Our target is the small ribosomal subunit protein bS6c from Florideophyceae: MFLNTYEIVYILRPNTTEKVNLEIVSEYKNLIKKNGGYDICVQHRGRRHLSYNIKQYYDAIYVQMTFKGNGQMIGMIEKSMKFNEYIIRYLTTRQDKVIEPTITV

Our binder is a nanobody, which starts from this sequence: EVQLVESGGGLVQAGGSLRLSCAASGSIFGPHYMGWYRQAPGKQRVVVASIRIFGRTKYSNSVKGRFTISRDNAKNTVYLQMNSLKPEDTAVYYCWLLDFNGDRYWGQGTQVTVSS

Computed backbone of the complex, before any changes:
Amino acid sequence: MFLNTYEIVYILRPNTTEKVNLEIVSEYKNLIKKNGGYDICVQHRGRRHLSYNIKQYYDAIYVQMTFKGNGQMIGMIEKSMKFNEYIIRYLTTRQDKVIEPTITV
Amino acid sequence: EVQLVESGGGLVQAGGSLRLSCAASGSIFGPHYMGWYRQAPGKQRVVVASIRIFGRTKYSNSVKGRFTISRDNAKNTVYLQMNSLKPEDTAVYYCWLLDFNGDRYWGQGTQVTVSS
Repeated sequence: MFLNTYEIVYILRPNTTEKVNLEIVSEYKNLIKKNGGYDICVQHRGRRHLSYNIKQYYDAIYVQMTFKGNGQMIGMIEKSMKFNEYIIRYLTTRQDKVIEPTITV
Repeated sequence: EVQLVESGGGLVQAGGSLRLSCAASGSIFGPHYMGWYRQAPGKQRVVVASIRIFGRTKYSNSVKGRFTISRDNAKNTVYLQMNSLKPEDTAVYYCWLLDFNGDRYWGQGTQVTVSS
């Protein structure tokens, strides 16, 4: 099976502690590794102001994760993130190794 | 709800330069990706360049080294600096936006014509 490069950007509730943040990172890194994924890179992008009209949250903690994997891994990760109480939102994008990312209409 | 307006297209001689702008307006949900694709007459549309939420850029091989994508987050505007233009770059250039809900938006396009 082909492995592709994926990026998942997810944002955490602003009151999330560093300890919880790192536990969440570890959980997803382990899930990727167990399923044959590799080249996992996590960048903590810090607390950023949300300039959108979301009254409950004015800030959020951003995490950027990239890795080599497949669509099955993405499905498992997204299902886990959907039910993670600390994660407000996430977005996955895909990159092919040979060509630039394709935007589907 | 989100509108994208491209500008900066026109006629230019081969070897010349143009700078495209695309301003996003309306209620944009969350951080967003922006980029450009183009469609030449009789051809399929192809991706030109993208800029991700945290500034990472990516280019198609045909424009790498000649085109530069950038953004001004305060203005929700993306730019495409096109240098060393070739007749093969002649196309309608469309900007796009992908918001944090996964919703996608496109502009109406701006014509770029490169004469030899």

The site combines a sheet, carrying the target's E7, V9, I11, Y62 and L91, with a loop around target Y52 and a tail running from target Q95. Numbering is sequential along each chain and follows no antibody scheme. Residues belong to the binder unless I assign them to the target.

Nothing here is measured: both structures and outcomes are computed predictions. We compare each variant with the working design, the best so far, which changes only when I say so.

## Variant 1

We begin with R52K+Y59F in CDR2. R52 forms a salt bridge with target E7, hydrogen bonds to target T93 and lies against target Q95, while Y59 has no lasting contact. The pair is predicted to destabilize the complex, leaving the binder's placement uncertain. Lysine keeps the charge but may lack the reach and bonding geometry of arginine.

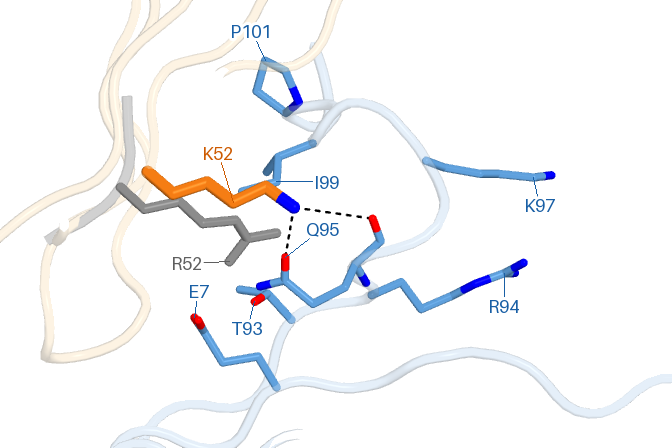
R52K is shown with the old side chain gray, the new one orange and target residues, including E7, T93 and Q95, blue. The close-ups each come from a single predicted structure, whose polar contacts are dashed; the discussion ignores those that don't recur across predictions.

## Variant 2

Next comes I53R+R56S+F100M. I53 grazes target V9 and R56 grazes target Q95, while F100 in CDR3 covers the target's V9, I11, R89, Y90 and L91. Predicted stability is essentially unchanged. M100 covers the same patch, suggesting that a flexible hydrophobic chain can replace the ring. Elsewhere, H32 takes over from Y33 in bonding to target E7.

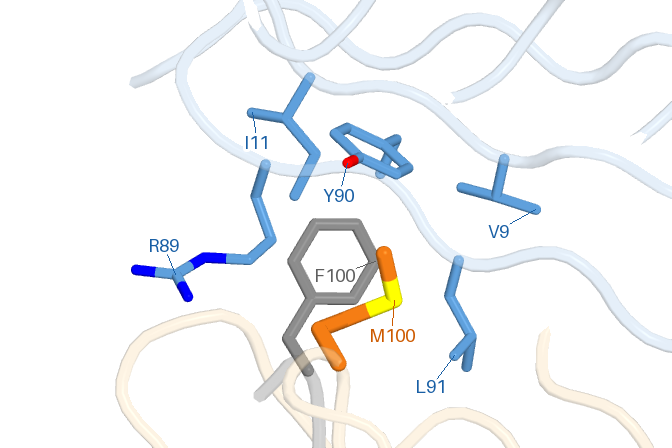
F100M is shown beside target V9, I11 and L91.

## Variant 3

In I28V+K58R+F100Y, the same phenylalanine changes along with I28 and K58, which brush target Y52 and Q95 respectively. This is predicted to destabilize the complex, and no reliable arrangement emerges. Tyrosine's hydroxyl may suit the largely nonpolar patch poorly, though the other substitutions could contribute.

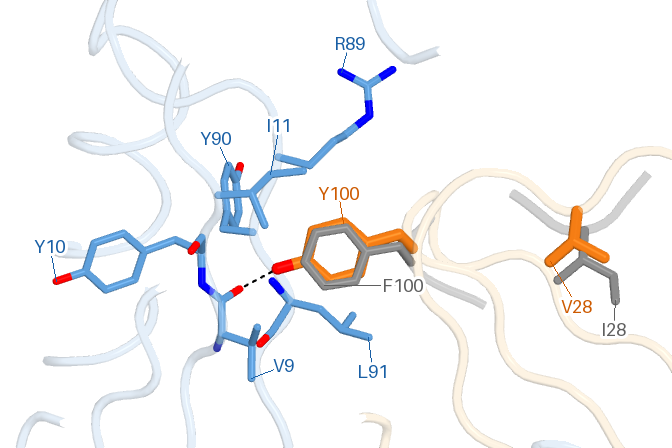
F100Y and I28V appear with target V9, I11, Y90 and L91.

## Variant 4

R56L+G102T alters two marginal contacts, R56 with target Q95 and G102 with target L91. The modelled complex is about as stable as before. L56 rests against target Q95 and T102 stays peripheral, so the charge at position 56 seems dispensable.

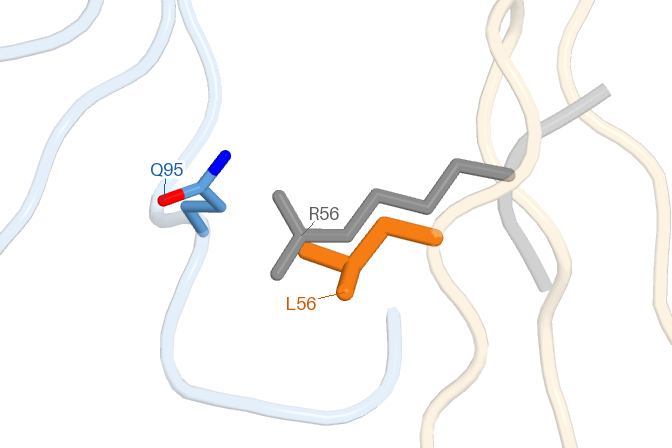
R56L is shown next to target Q95.

## Variant 5

Now consider F29T+R52V+Y59W. F29 in CDR1 lies against target I54 and R89, R52 pairs with target E7, and Y59 has no steady partner. The prediction is a destabilized complex, with no dependable placement. Valine cannot form the salt bridge and threonine offers less packing surface, so either loss could be responsible.

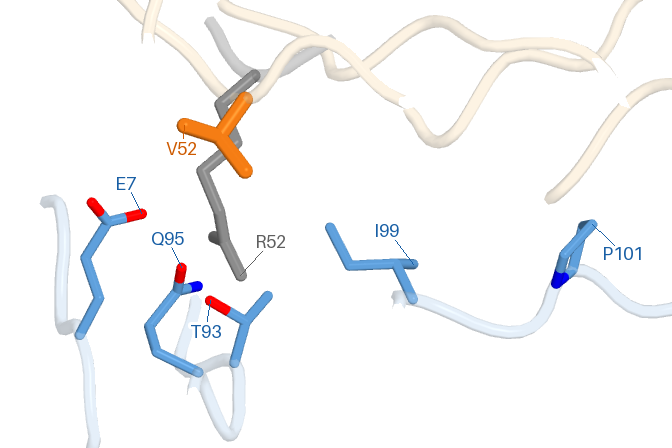
R52V appears with target E7, T93 and Q95.

## Variant 6

P31S+F54S+G102L involves all three CDRs. P31 touches target Y62, G102 skims target L91, and F54 sits among the target's V9, R45, R48, Y62 and Q64. Together they are predicted to destabilize the complex. The new contacts are uncertain, but serine probably cannot fill the space the ring occupies.

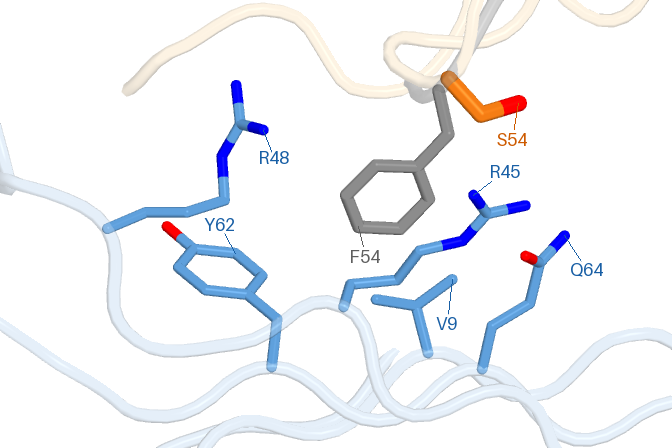
F54S, laid onto the earlier design's pose, is shown among target V9, R45, R48, Y62 and Q64.

## Variant 7

With S27F+K58N, we replace S27, which has no regular partner, and K58, which just reaches target Q95. These substitutions are predicted to stabilize the complex, and both enter the working design. F27 meets target Y52, and N58 lies along target K97 and V98. Added contact at either edge of the site could explain the gain.

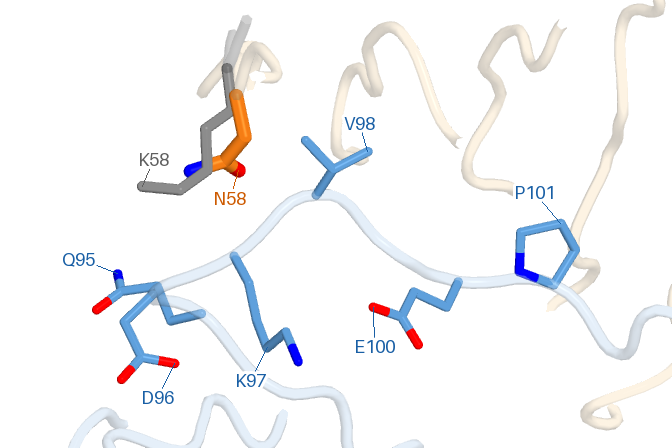
K58N appears with target Q95, K97 and V98.

## Variant 8

F100H+R104K stays within CDR3, where F100 covers the sheet and R104 leans on target P101. We get predicted destabilization and no trustworthy structure. Histidine is smaller and more polar than phenylalanine, plausibly a poor match for target V9, I11 and L91, although its effect is not isolated.

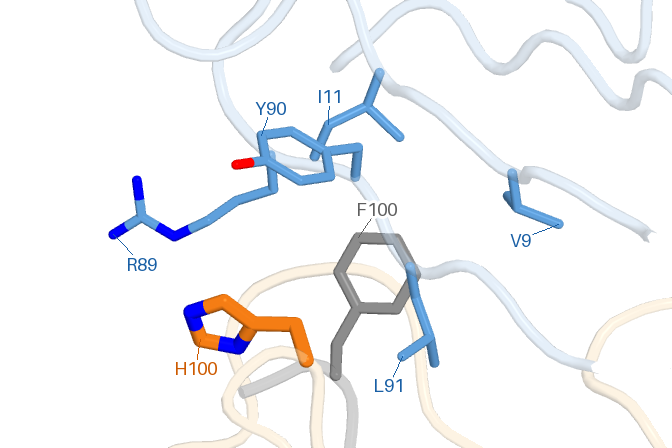
F100H is shown with target V9, I11, R89 and L91.

## Variant 9

In G30R+N101L+G102N, G30 grazes target S51, N101 hydrogen bonds to target R89, and G102 grazes target L91. The set is predicted to destabilize the complex severely, leaving its geometry unresolved. Arginine at position 30 may be repelled by target R48, and replacing two glycines may strain the loops.

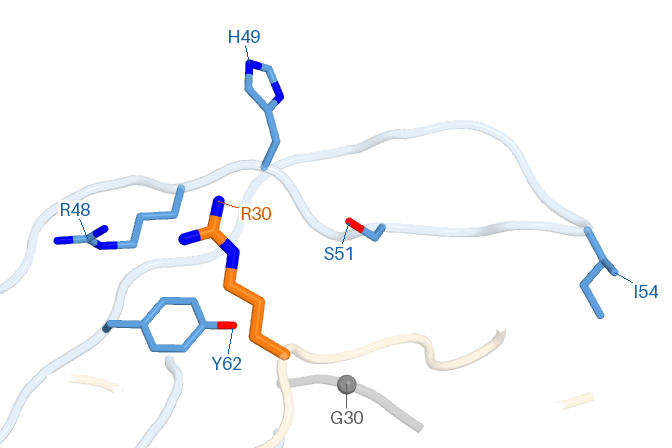
G30R appears near target R48, S51 and Y62.

## Variant 10

F27S+R56S+N58K restores two starting residues and shortens a third. F27 contacts target Y52, R56 target Q95, and N58 target K97 and V98. Predicted stability hardly moves. Both serines lack steady contacts, but K58 now lies along target D96, K97 and V98. That may compensate, though the contacts do not fully explain why undoing an earlier gain costs so little.

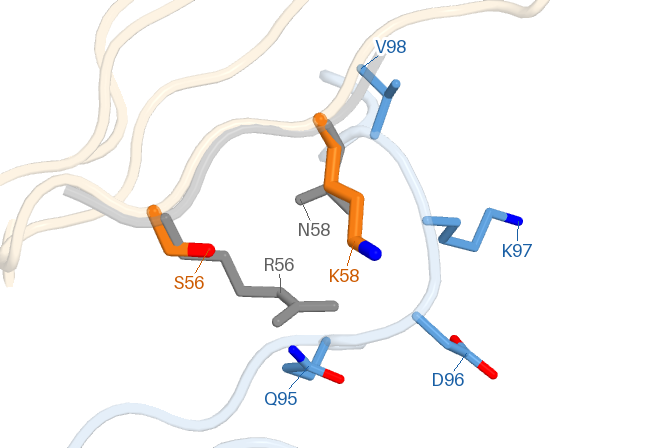
N58K and R56S are shown with target Q95 through V98.

## Variant 11

Take S50N+R52M+D99F. S50 bonds to the backbone of target I99, R52 has polar links to target E7, T93 and R94, and D99 brushes target L91. The combination is predicted to destabilize the complex, without a clear binding mode. Methionine cannot supply arginine's polar network, which is one likely cause.

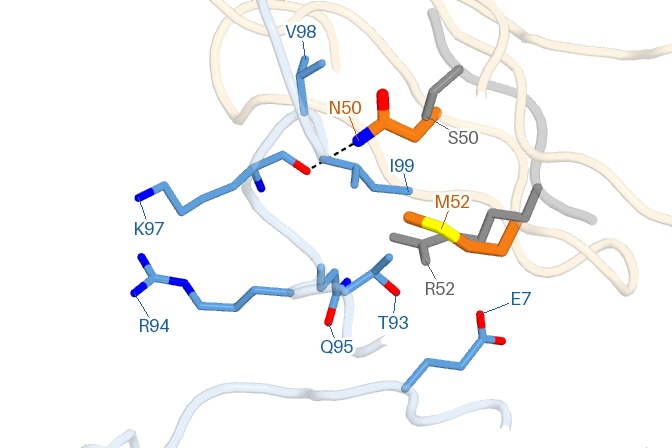
R52M and S50N appear with target E7, T93, R94 and I99.

## Variant 12

Y33F+W96L+F100V changes three aromatics. Y33 bonds to target E7 and touches target L91, T93 and I99; W96 rests on target I99 and P101; F100 covers the sheet. Strong destabilization is predicted, and the binder cannot be placed reliably. Shrinking two large side chains probably sacrifices packing on both sheet and tail.

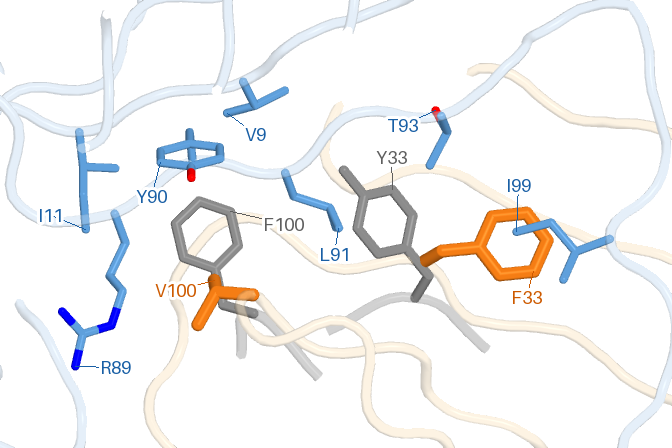
F100V and Y33F are shown with target V9, I11, L91 and I99.

## Variant 13

In I28L+G30D+F100M, I28 and G30 both skim target S51, and F100 occupies its usual patch. This variant is predicted to stabilize the complex and becomes the working design.

The binder shifts. L28 nestles against target L50, Y52 and I54 and bonds backbone to backbone with target S51, while D30 forms a salt bridge with target R48. F29 gains target I11, L50 and I88, although F27, P31 and Y33 each give up a contact. Since M100 keeps the same partners, the better hydrophobic and charge match in CDR1 is the likelier explanation.

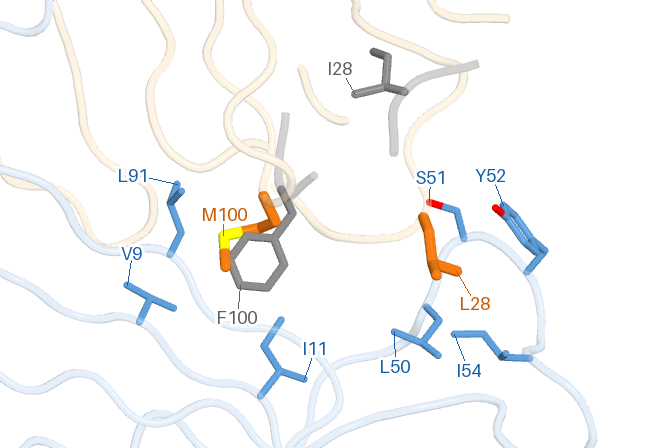
F100M and I28L appear with target V9, I11, L50, Y52 and I54.

## Variant 14

Next is F29W+F54Y+R56S. F29 now sits among target I11, L50, I88 and R89, F54 retains its original partners, and R56 touches target Q95. The computed effect is a large destabilization. W29 contacts only target I54 and R89, Y54 loses target R48 and Y62, and S56 scarcely reaches its neighbor. The enlarged aromatics may simply not fit.

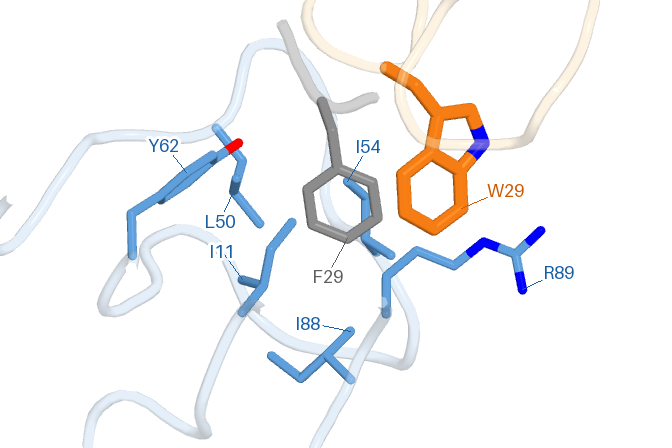
F29W is shown among target I11, L50, I54, I88 and R89.

## Variant 15

H32L+Y33I+D99L introduces three aliphatic residues. H32 bonds to target E7 and touches target V9, L91 and T93; Y33 contacts target I99; D99 grazes target L91. The trio is predicted to stabilize the complex, and we carry it forward.

The new residues keep the same packing partners, while the bond from position 32 disappears, as does that between N101 and target R89. Contacts alone do not explain the gain. Perhaps nonpolar side chains are cheaper to bury here.

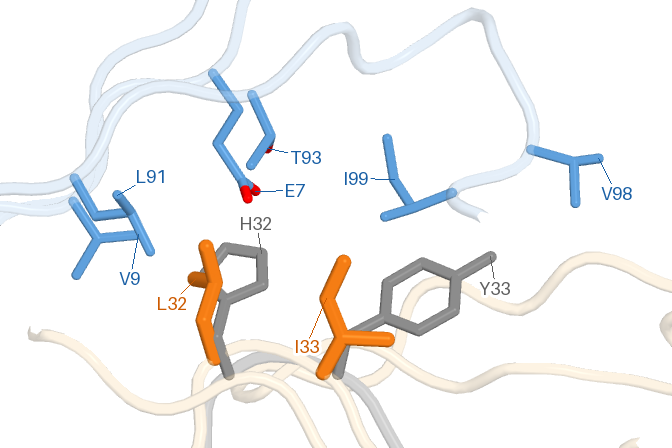
H32L and Y33I appear with target E7, V9, L91 and I99.

## Variant 16

With I53L+R56Q+N101D, I53 starts against target Y62, R56 against target Q95, and N101 barely within reach of target R89. Stabilization is predicted, so all three join the working design. Q56 hydrogen bonds to both the backbone and side chain of target Q95, a plausible source of the gain. L53 keeps its partner, and D101 may benefit from the nearby positive charge despite minimal contact.

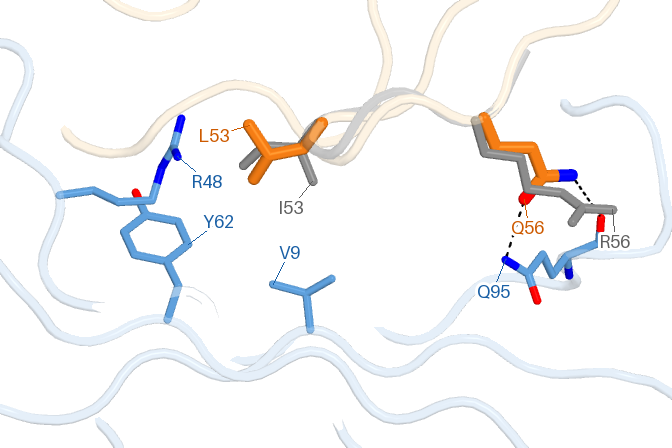
I53L and R56Q are shown with target Y62 and Q95.

## Variant 17

F29Y+Q56L+L99M changes F29 in its largely hydrophobic pocket, Q56 at target Q95, and L99 at the fringe of target L91. These changes are predicted to destabilize the complex. Y29 and M99 keep their neighbors, but L56 loses its hydrogen bonds and F27 loses a backbone bond to target S51. Those losses, or burial of the new hydroxyl, could account for it.

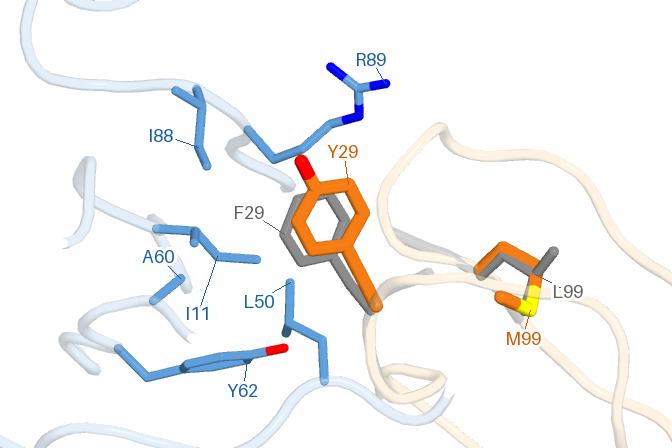
F29Y and L99M appear with target I11, L50, I88 and R89.

## Variant 18

In D30E+F54I+L98N, D30 pairs with target R48, F54 contacts target V9, R45, Y62 and Q64, and L98 rests on target L91. The complex is predicted to be greatly destabilized, with no credible arrangement. Removing a ring and making a hydrophobic contact polar probably both hurt, and the longer acid may also fit less well.

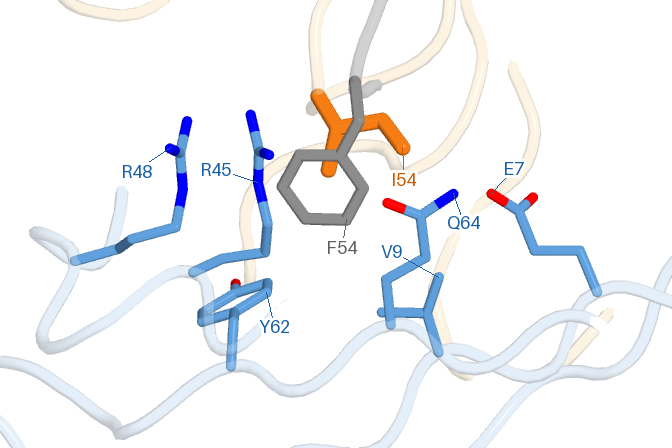
F54I is shown among target V9, R45, Y62 and Q64.

## What this target wants

The best design is variant 16, whose complex is predicted to be far more stable than the starting one: EVQLVESGGGLVQAGGSLRLSCAASGFLFDPLIMGWYRQAPGKQRVVVASIRLFGQTNYSNSVKGRFTISRDNAKNTVYLQMNSLKPEDTAVYYCWLLLMDGDRYWGQGTQVTVSS

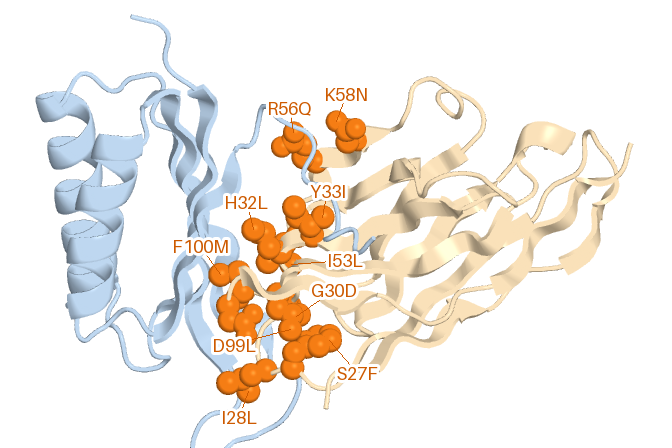
The final complex shows the target in pale blue and the binder in pale orange, with side chains that differ from the start as orange spheres.

Because substitutions come in groups, our lessons about single positions are inferences. The predictions favor hydrophobic cover for the target's sheet and adjoining loop: phenylalanine at binder positions 29 and 54, leucine at 28, 32 and 98, and methionine or phenylalanine at 100. Along the target's tail, W96 and W106 supply broad packing surfaces.

Around that core, they favor well-matched polar partners: R52 for target E7, D30 for target R48 and Q56 for target Q95. They argue against replacing R52, putting a positive charge at 30, enlarging or shrinking the side chains at 29 and 54, and placing a small or more polar residue at 100.